# Mutating a nanobody against a LAGLIDADG endonuclease protein

The starting design is a 122-residue nanobody that rests on a mostly helical face of its target, a homing endonuclease LAGLIDADG domain-containing protein from Chloroflexota. All structures and binding effects here are computed, not measured.

Target sequence: MKHTHEDKPKTSGISDFDLGYIMGIIVGEGSFTGDWRNPCLQIKLHQRDLAVLEFLQNALGGKIYGPYHHGDRHYSMWILRGDELDQAVDLFVRHLPPSHRRSQFLAWLAKYAQWSERYADYLRPTNNPESIS

Starting nanobody: QVQLVESGGGSVQPGESLRLSCQASGRDTSGFNYAWYRQAPGKQRELVARITALGIINYGDSAWGRFTISRDNTRNTVYLQMTSLNVEDTAVYYCNGQGVPFPFSPEPEDYWGRGTQVTVSS

In silico complex, binder last:
Amino acid sequence: MKHTHEDKPKTSGISDFDLGYIMGIIVGEGSFTGDWRNPCLQIKLHQRDLAVLEFLQNALGGKIYGPYHHGDRHYSMWILRGDELDQAVDLFVRHLPPSHRRSQFLAWLAKYAQWSERYADYLRPTNNPESIS
Amino acid sequence: QVQLVESGGGSVQPGESLRLSCQASGRDTSGFNYAWYRQAPGKQRELVARITALGIINYGDSAWGRFTISRDNTRNTVYLQMTSLNVEDTAVYYCNGQGVPFPFSPEPEDYWGRGTQVTVSS
């Protein structure tokens, strides 16, 4: 059942449209990956779409790398990791829509929960009355 | 349009704490990214802490786990809780607010407060 609404803050002040846009980019272009025990979210886009990566950086943090040139490919990468990624996981749990990408996200979350109590908490069933935010 | 006013600065001794506040007025700013910057005499302005409209937090090196940024969108207010202050934290602290530059925000928005002085001395 049921989750009692905790006294968490309202959703962000960003519009529902902008939030949907961000989640849509993650569904389409997001790569939930990592090295060893360090989870990572990456997005590569052609460098002509750098403004999309800059918007992601502005909204979620992370760093932009590139441009890179491999043959005919000219791309930049946005990489989110560390504490900024850990904070963003809350948004993905709540807002990443049903999709193959969400399934990948959940498998990735379960993988890294082995080394993160914070990630593991998202996988636990919620038991009222204990409010674990 | 939007005005940012910092408060909570003052003089304290090393080891003490201060809480800075940044009150935004003019219109709703819940969609803004906010940051605290500081500038000591003779030094460049540096990031202390940033919080995005989505609530993602990033701390500058100077914070060293001693400072906490938070926001209360119902009051259009951003806070910087500073603990374990030392002399090197002496600076003018500035609140910065930025509108998110998304396709439906045709002009960049970037606002700065006047700053509040923090002085740490024995």
């Amino acid at each position: 059942m049921k989750h009692t609404h905790e006294d968490k803050p309202k959703t962000s002040g960003i519009s529902d449209f902008d939030l949907g846009y961000i989640m849509g980019i993650i569904v389409g272009e997001g790569s939930f990956t990592g090295d060893w025990r360090n989870p990572c979210l990456q997005i590569k886009l052609h460098q002509r779409d750098l403004a999309v990566l800059e918007f992601l950086q502005n909204a979620l943090g992370g760093k932009i790398y590139g441009p890179y040139h491999h043959g005919d490919r000219h791309y930049s990468m946005w990489i989110l990791r560390g504490d900024e990624l850990d904070q963003a996981v809350d948004l993905f749990v709540r807002h990443l829509p049903p999709s193959h990408r969400r399934s990948q996200f959940l498998a990735w979350l379960a993988k890294y929960a082995q080394w993160s109590e914070r990630y593991a908490d998202y996988l636990r069933p919620t038991n009222n009355p204990e409010s674990i935010s | 349009q939007v005005q940012l006013v910092e408060s909570g600065g003052g003089s304290v001794q090393p080891g003490e704490s201060l809480r800075l506040s940044c009150q935004a007025s003019g219109r709703d700013t819940s969609g803004f990214n906010y940051a605290w910057y500081r500038q000591a005499p003779g030094k460049q302005r540096e990031l202390v802490a940033r919080i995005t409209a989505l609530g993602i937090i990033n701390y500058g090196d100077s914070a060293w786990g001693r400072f906490t940024i938070s926001r209360d969108n119902t009051r259009n207010t951003v806070y910087l809780q500073m603990t374990s202050l030392n002399v090197e934290d002496t600076a003018v602290y500035y609140c910065n607010g930025q509108g998110v530059p998304f396709p439906f925000s045709p002009e960049p928005e970037d606002y700065w407060g006047r700053g509040t002085q923090v002085t740490v001395s024995s």

Numbering runs sequentially along each chain, with no antibody scheme. In the binder's CDR2 loop, Leu54 and Ile56 nestle around target Leu60, while Thr52 hydrogen-bonds to the backbone of target Ala59. CDR1 reaches target Gly13 and Asn58, and CDR3 lies against the target's aromatic Phe17, Tyr21 and Phe55. Each candidate mutates the incumbent, the best binder so far, and is compared with it.

1. Q: With Ile56→Tyr and Pro101→Met, does the binder become less sticky? A: Yes, it is predicted to be far less sticky. Ile56 fits among target Leu60, Glu84, Gln87 and Ala88, whereas Pro101 only grazes the target. The candidate has no reliable pose. Tyrosine may be too bulky for that niche, though losing proline's rigidity could also matter.

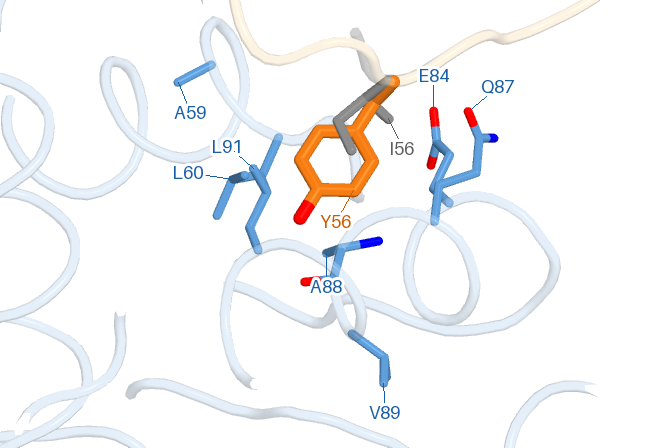
Ile56→Tyr overlaid on the incumbent's pose near target Leu60, Glu84 and Gln87, with the old side chain gray, the new one orange and target residues blue. The close-ups each come from a single predicted structure, whose polar contacts are dashed; the text goes by what most predictions agree on, which may be fewer bonds.

2. Q: How does Ser30→Trp alter the interaction? A: The modelled interaction is diminished. Ser30, in CDR1, sits against target Gly13, and with tryptophan the binder's placement becomes uncertain. A large ring probably lacks room so near the target's backbone.

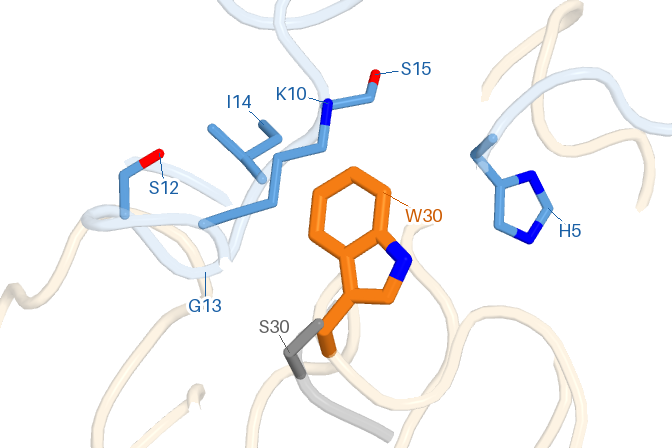
Ser30→Trp beside target Ser12, Gly13 and Ile14.

3. Q: Do Arg50→Tyr and Phe102→Tyr weaken binding? A: Yes, predicted binding falls sharply. In the incumbent, Arg50 brushes target Asn58, and Phe102 meets target Phe17, Tyr21 and Phe55. One mutation removes a charge and the other adds a hydroxyl, but no dependable structure emerges and their effects cannot be separated.

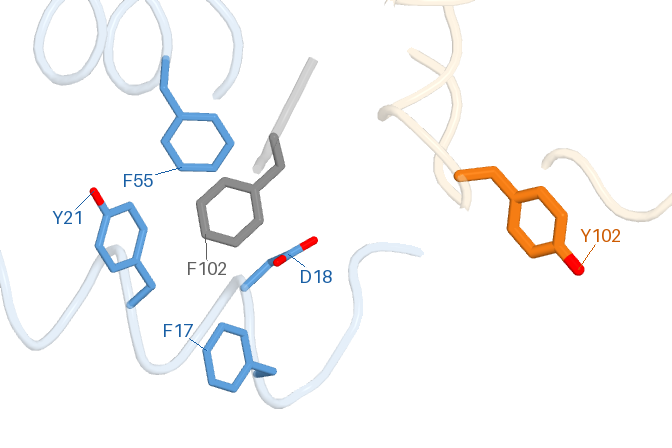
Phe102→Tyr overlaid on the incumbent's pose near target Phe17, Tyr21 and Phe55.

4. Q: How does Leu54→Ser rate as a change to binding? A: Very harmful, by the prediction. Leu54 fills a hydrophobic patch made by target Ile14, Ala59, Leu60 and Leu91. The candidate cannot be placed with confidence, and small, polar serine presumably leaves that patch uncovered.

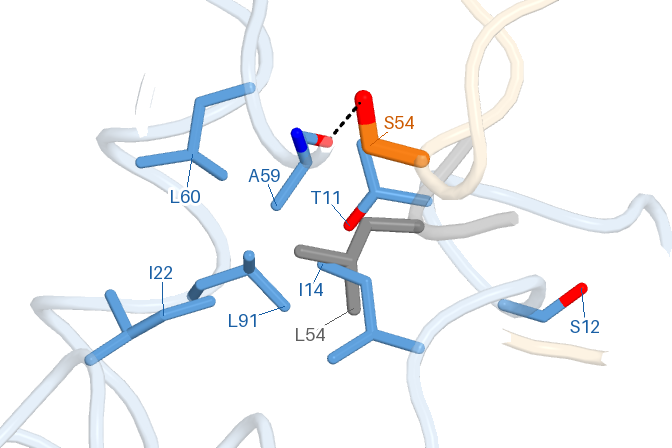
Leu54→Ser among target Ile14, Ala59, Leu60 and Leu91.

5. Q: Could Thr52→Phe and Phe102→Met give a tighter hold? A: No, a looser hold is expected. Phenylalanine lacks the hydroxyl that Thr52 can offer the backbone of target Ala59, and methionine removes a ring from beside the target's aromatics. The new pose is uncertain, and either mutation could be responsible.

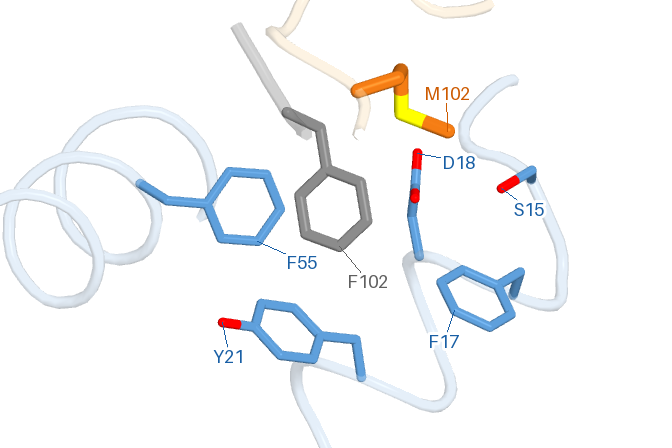
Phe102→Met overlaid on the incumbent's pose near target Phe17, Tyr21 and Phe55.

6. Q: What do Gly55→Asn and Phe102→Ser do to affinity? A: They raise predicted affinity, and this candidate becomes the incumbent. Asn55, in CDR2, keeps glycine's faint contact with target Gln87 and also skims target Ser12. Of the three target aromatics, Ser102 retains only Phe55. These contacts do not explain the gain, but they suggest a ring at 102 is dispensable.

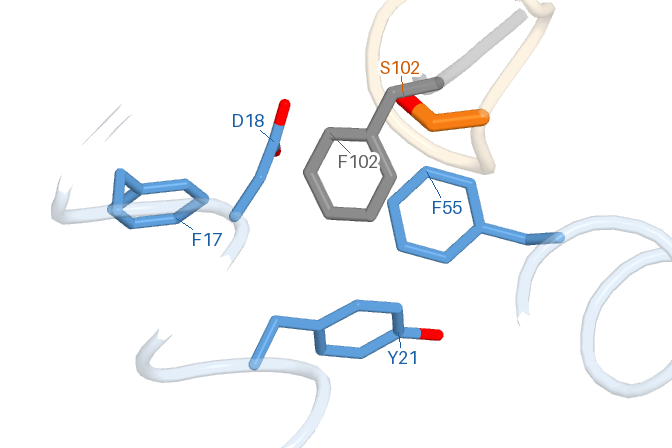
Phe102→Ser near target Phe17, Asp18, Tyr21 and Phe55.

7. Q: Do Ile56→Val and Ser102→Asn make the binder less sticky? A: Yes, much less sticky in the model. Valine trims a carbon from the side chain lodged by target Leu60 and Ala88, while asparagine enlarges the one on target Phe55. No trustworthy pose shows which matters more.

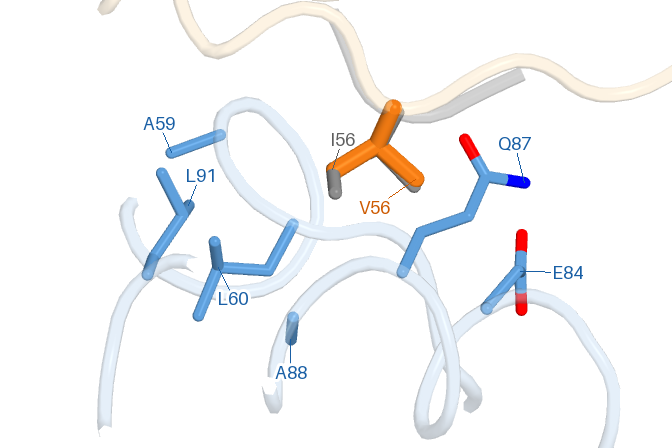
Ile56→Val among target Leu60, Glu84, Gln87 and Ala88.

8. Q: How does Pro103→Arg change the interaction? A: The computed interaction is greatly diminished. Pro103 leans on target Tyr21, and the arginine version finds no convincing placement. A flexible, charged residue may cost CDR3 both its shape and a nonpolar contact.

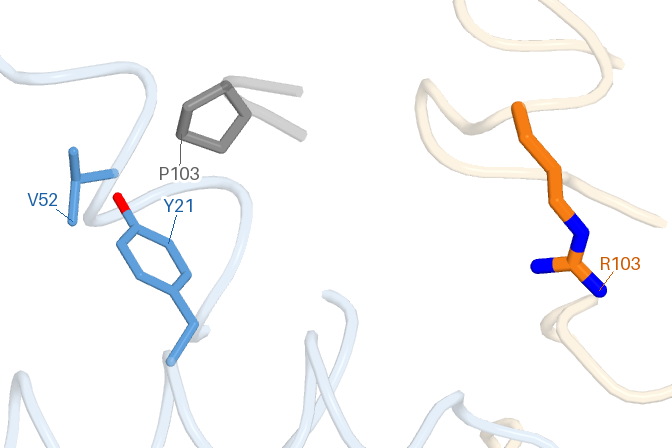
Pro103→Arg overlaid on the incumbent's pose near target Tyr21 and Val52.

9. Q: Do Gly31→Leu and Ile57→Leu weaken binding? A: Yes, they are predicted to. Leu31 touches target Gly13 and Ile14 but loses glycine's backbone hydrogen bond to the former. Leu57 preserves the backbone bond to target Gln87. The lost CDR1 bond is a plausible cause, though neither mutation is tested alone.

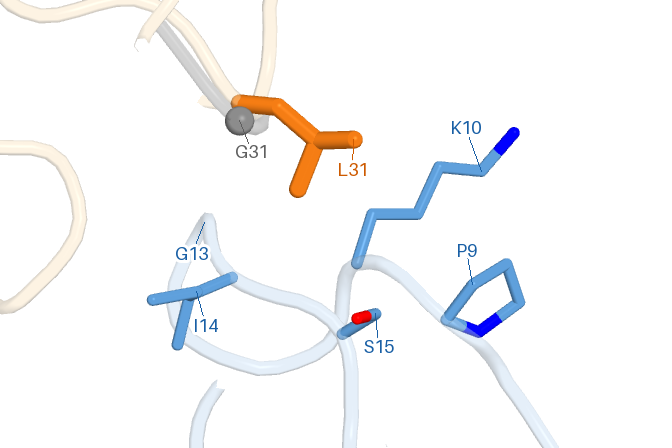
Gly31→Leu beside target Gly13 and Ile14.

10. Q: How does Asn58→Ser rate for binding? A: Beneficial, by the prediction, so it joins the incumbent. Both side chains at this CDR2 position rest on target Glu84, leaving no obvious explanation in the contacts. A compact hydroxyl may simply suit the neighbouring carboxylate better.

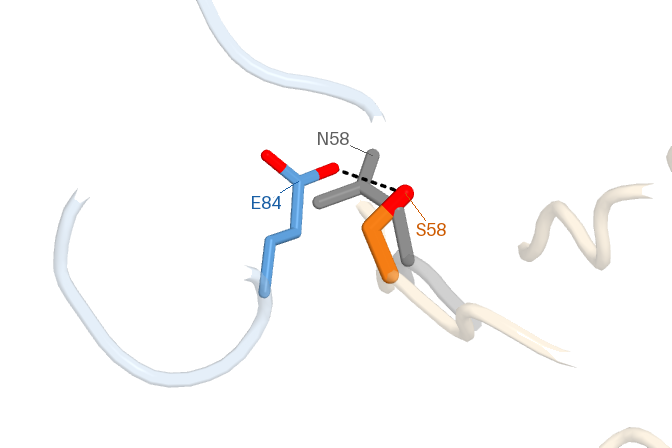
Binder Asn58→Ser next to target Glu84.

11. Q: Could Ile56→Ser and Ile57→Tyr tighten the hold? A: No, the modelled hold is far looser. The pose is unresolved, but serine probably cannot replace Ile56's packing against target Leu60 and Ala88. Ile57 bonds to target Gln87 through its backbone, which a bulky tyrosine might also disturb.

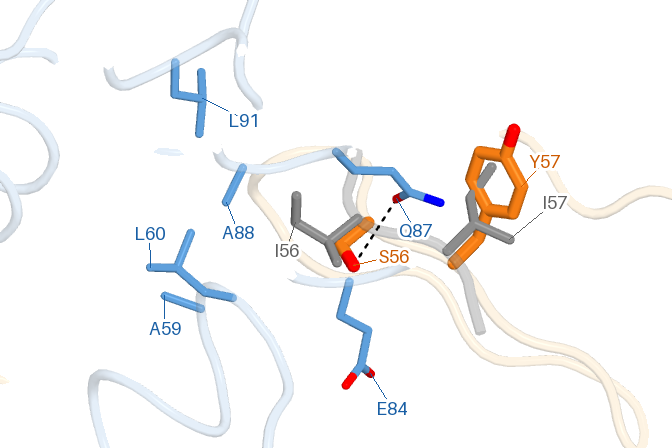
Ile56→Ser and Ile57→Tyr near target Leu60, Glu84, Gln87 and Ala88.

12. Q: What do Asp28→Glu and Ser102→Asn do to affinity? A: Nothing meaningful; predicted affinity holds steady and the incumbent stays. Asp28 has no lasting contact, and Glu28 just reaches target Ser12. Asn102 remains on target Phe55, while binder Ala53 picks up target Ile14. Since Asn102 is tolerated here, Val56 looks the likelier problem in candidate 7.

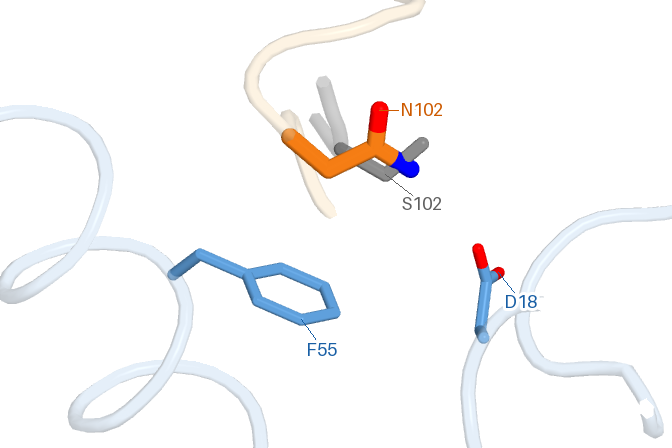
Ser102→Asn near target Asp18 and Phe55.

13. Q: With Pro101→Ser and Ser102→Ala, does the binder become less sticky? A: No, it is predicted to be stickier, and both mutations carry forward. Ser101 trades proline's glancing contacts for a hydrogen bond to target Asp18, while Ala102 leaves target Phe55 and grazes target Asn58. Binder Arg50 gains a bond to that asparagine's backbone, and binder Val100 gains target Ala59. Further along CDR3, Pro103 exchanges target Tyr21 for target Glu54, and Phe104 leaves target Phe17. The loop appears to resettle, with neither mutation earning sole credit.

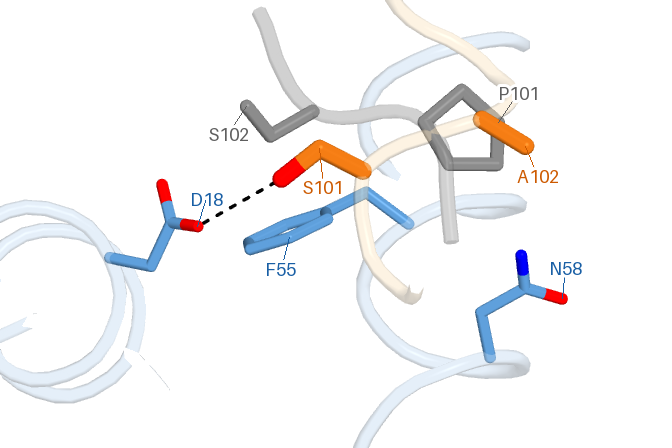
Pro101→Ser and Ser102→Ala near target Asp18, Phe55 and Asn58.

14. Q: How does Gly31→Ser alter the interaction? A: The computed interaction is essentially unaltered, so glycine stays. In this incumbent Gly31 only brushes target Gly13, and serine does the same. A small side chain seems to fit without adding anything.

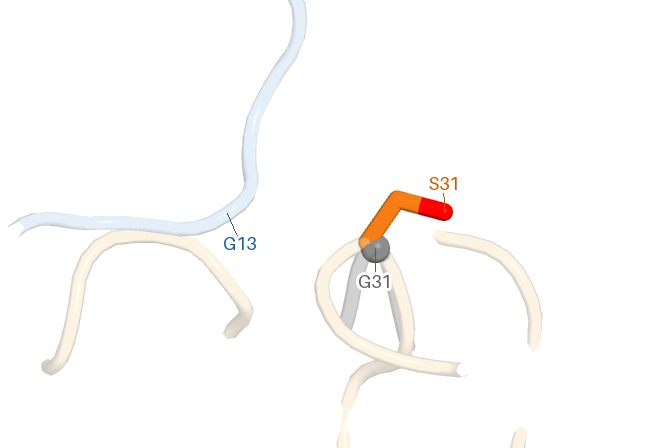
Gly31→Ser beside target Gly13.

15. Q: Do Ala53→Pro and Pro103→Arg weaken binding? A: Yes, modelled binding weakens. Pro53 keeps a backbone bond with target Gly13 but loses the one to target Ser12, perhaps because proline has no amide hydrogen. Arg103 gives up target Glu54, Phe55 and Asn58 for target Phe17 and a salt bridge with target Asp18. Binder Val100 and Ala102 gain aromatic contacts, but Val100 leaves target Ala59, and binder Arg50 and Ser101 lose their hydrogen bonds. The gains apparently fall short of the losses.

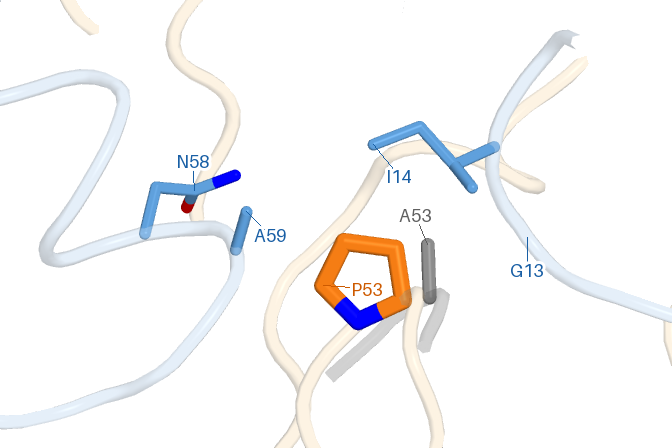
Ala53→Pro near target Gly13, Ile14, Asn58 and Ala59.

The best design is candidate 13, which differs from the start by Gly55→Asn, Asn58→Ser, Pro101→Ser and Phe102→Ala. It is predicted to bind far better than the starting nanobody, with a confidently modelled interface.

Final nanobody: QVQLVESGGGSVQPGESLRLSCQASGRDTSGFNYAWYRQAPGKQRELVARITALNIISYGDSAWGRFTISRDNTRNTVYLQMTSLNVEDTAVYYCNGQGVSAPFSPEPEDYWGRGTQVTVSS

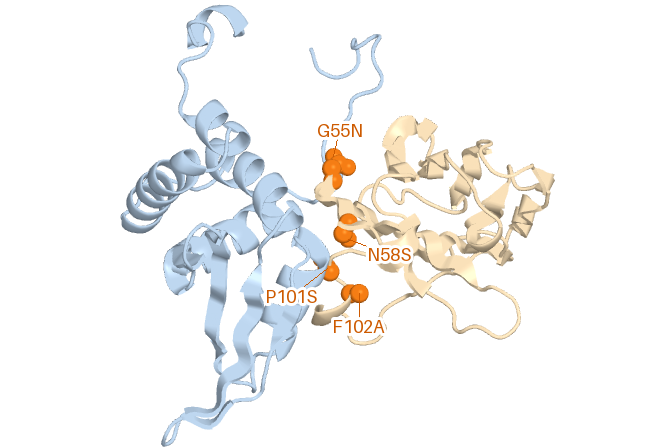
The final complex, with the target pale blue, the binder pale orange and side chains that differ from the start as orange spheres.

Against this target, the predictions favor an aliphatic anchor in CDR2: Leu54 on target Ile14, Ala59 and Leu91, and Ile56 among target Leu60, Glu84, Gln87 and Ala88. Hydrogen bonds surround it. Binder Asn33, Arg50, Gln98 and Val100 converge on target Asn58, while binder Thr52, Ile57 and Ser58 bond to target Ala59, Gln87 and Glu84, respectively. Binder Ala53 and framework Asn73 secure the target's loop from Thr11 to Gly13.

In CDR3, they favor small residues at 101 and 102, with Ser101 reaching target Asp18, followed by proline at 103. The ring of binder Phe104 then lies on target Tyr21, Ala51, Val52 and Phe55.

They disfavor tryptophan at binder position 30, serine at 54 and arginine at 103. Less certainly, because the evidence comes from paired mutations, they also argue against resizing Ile56, adding bulk at 31 or 52, and placing proline at 53.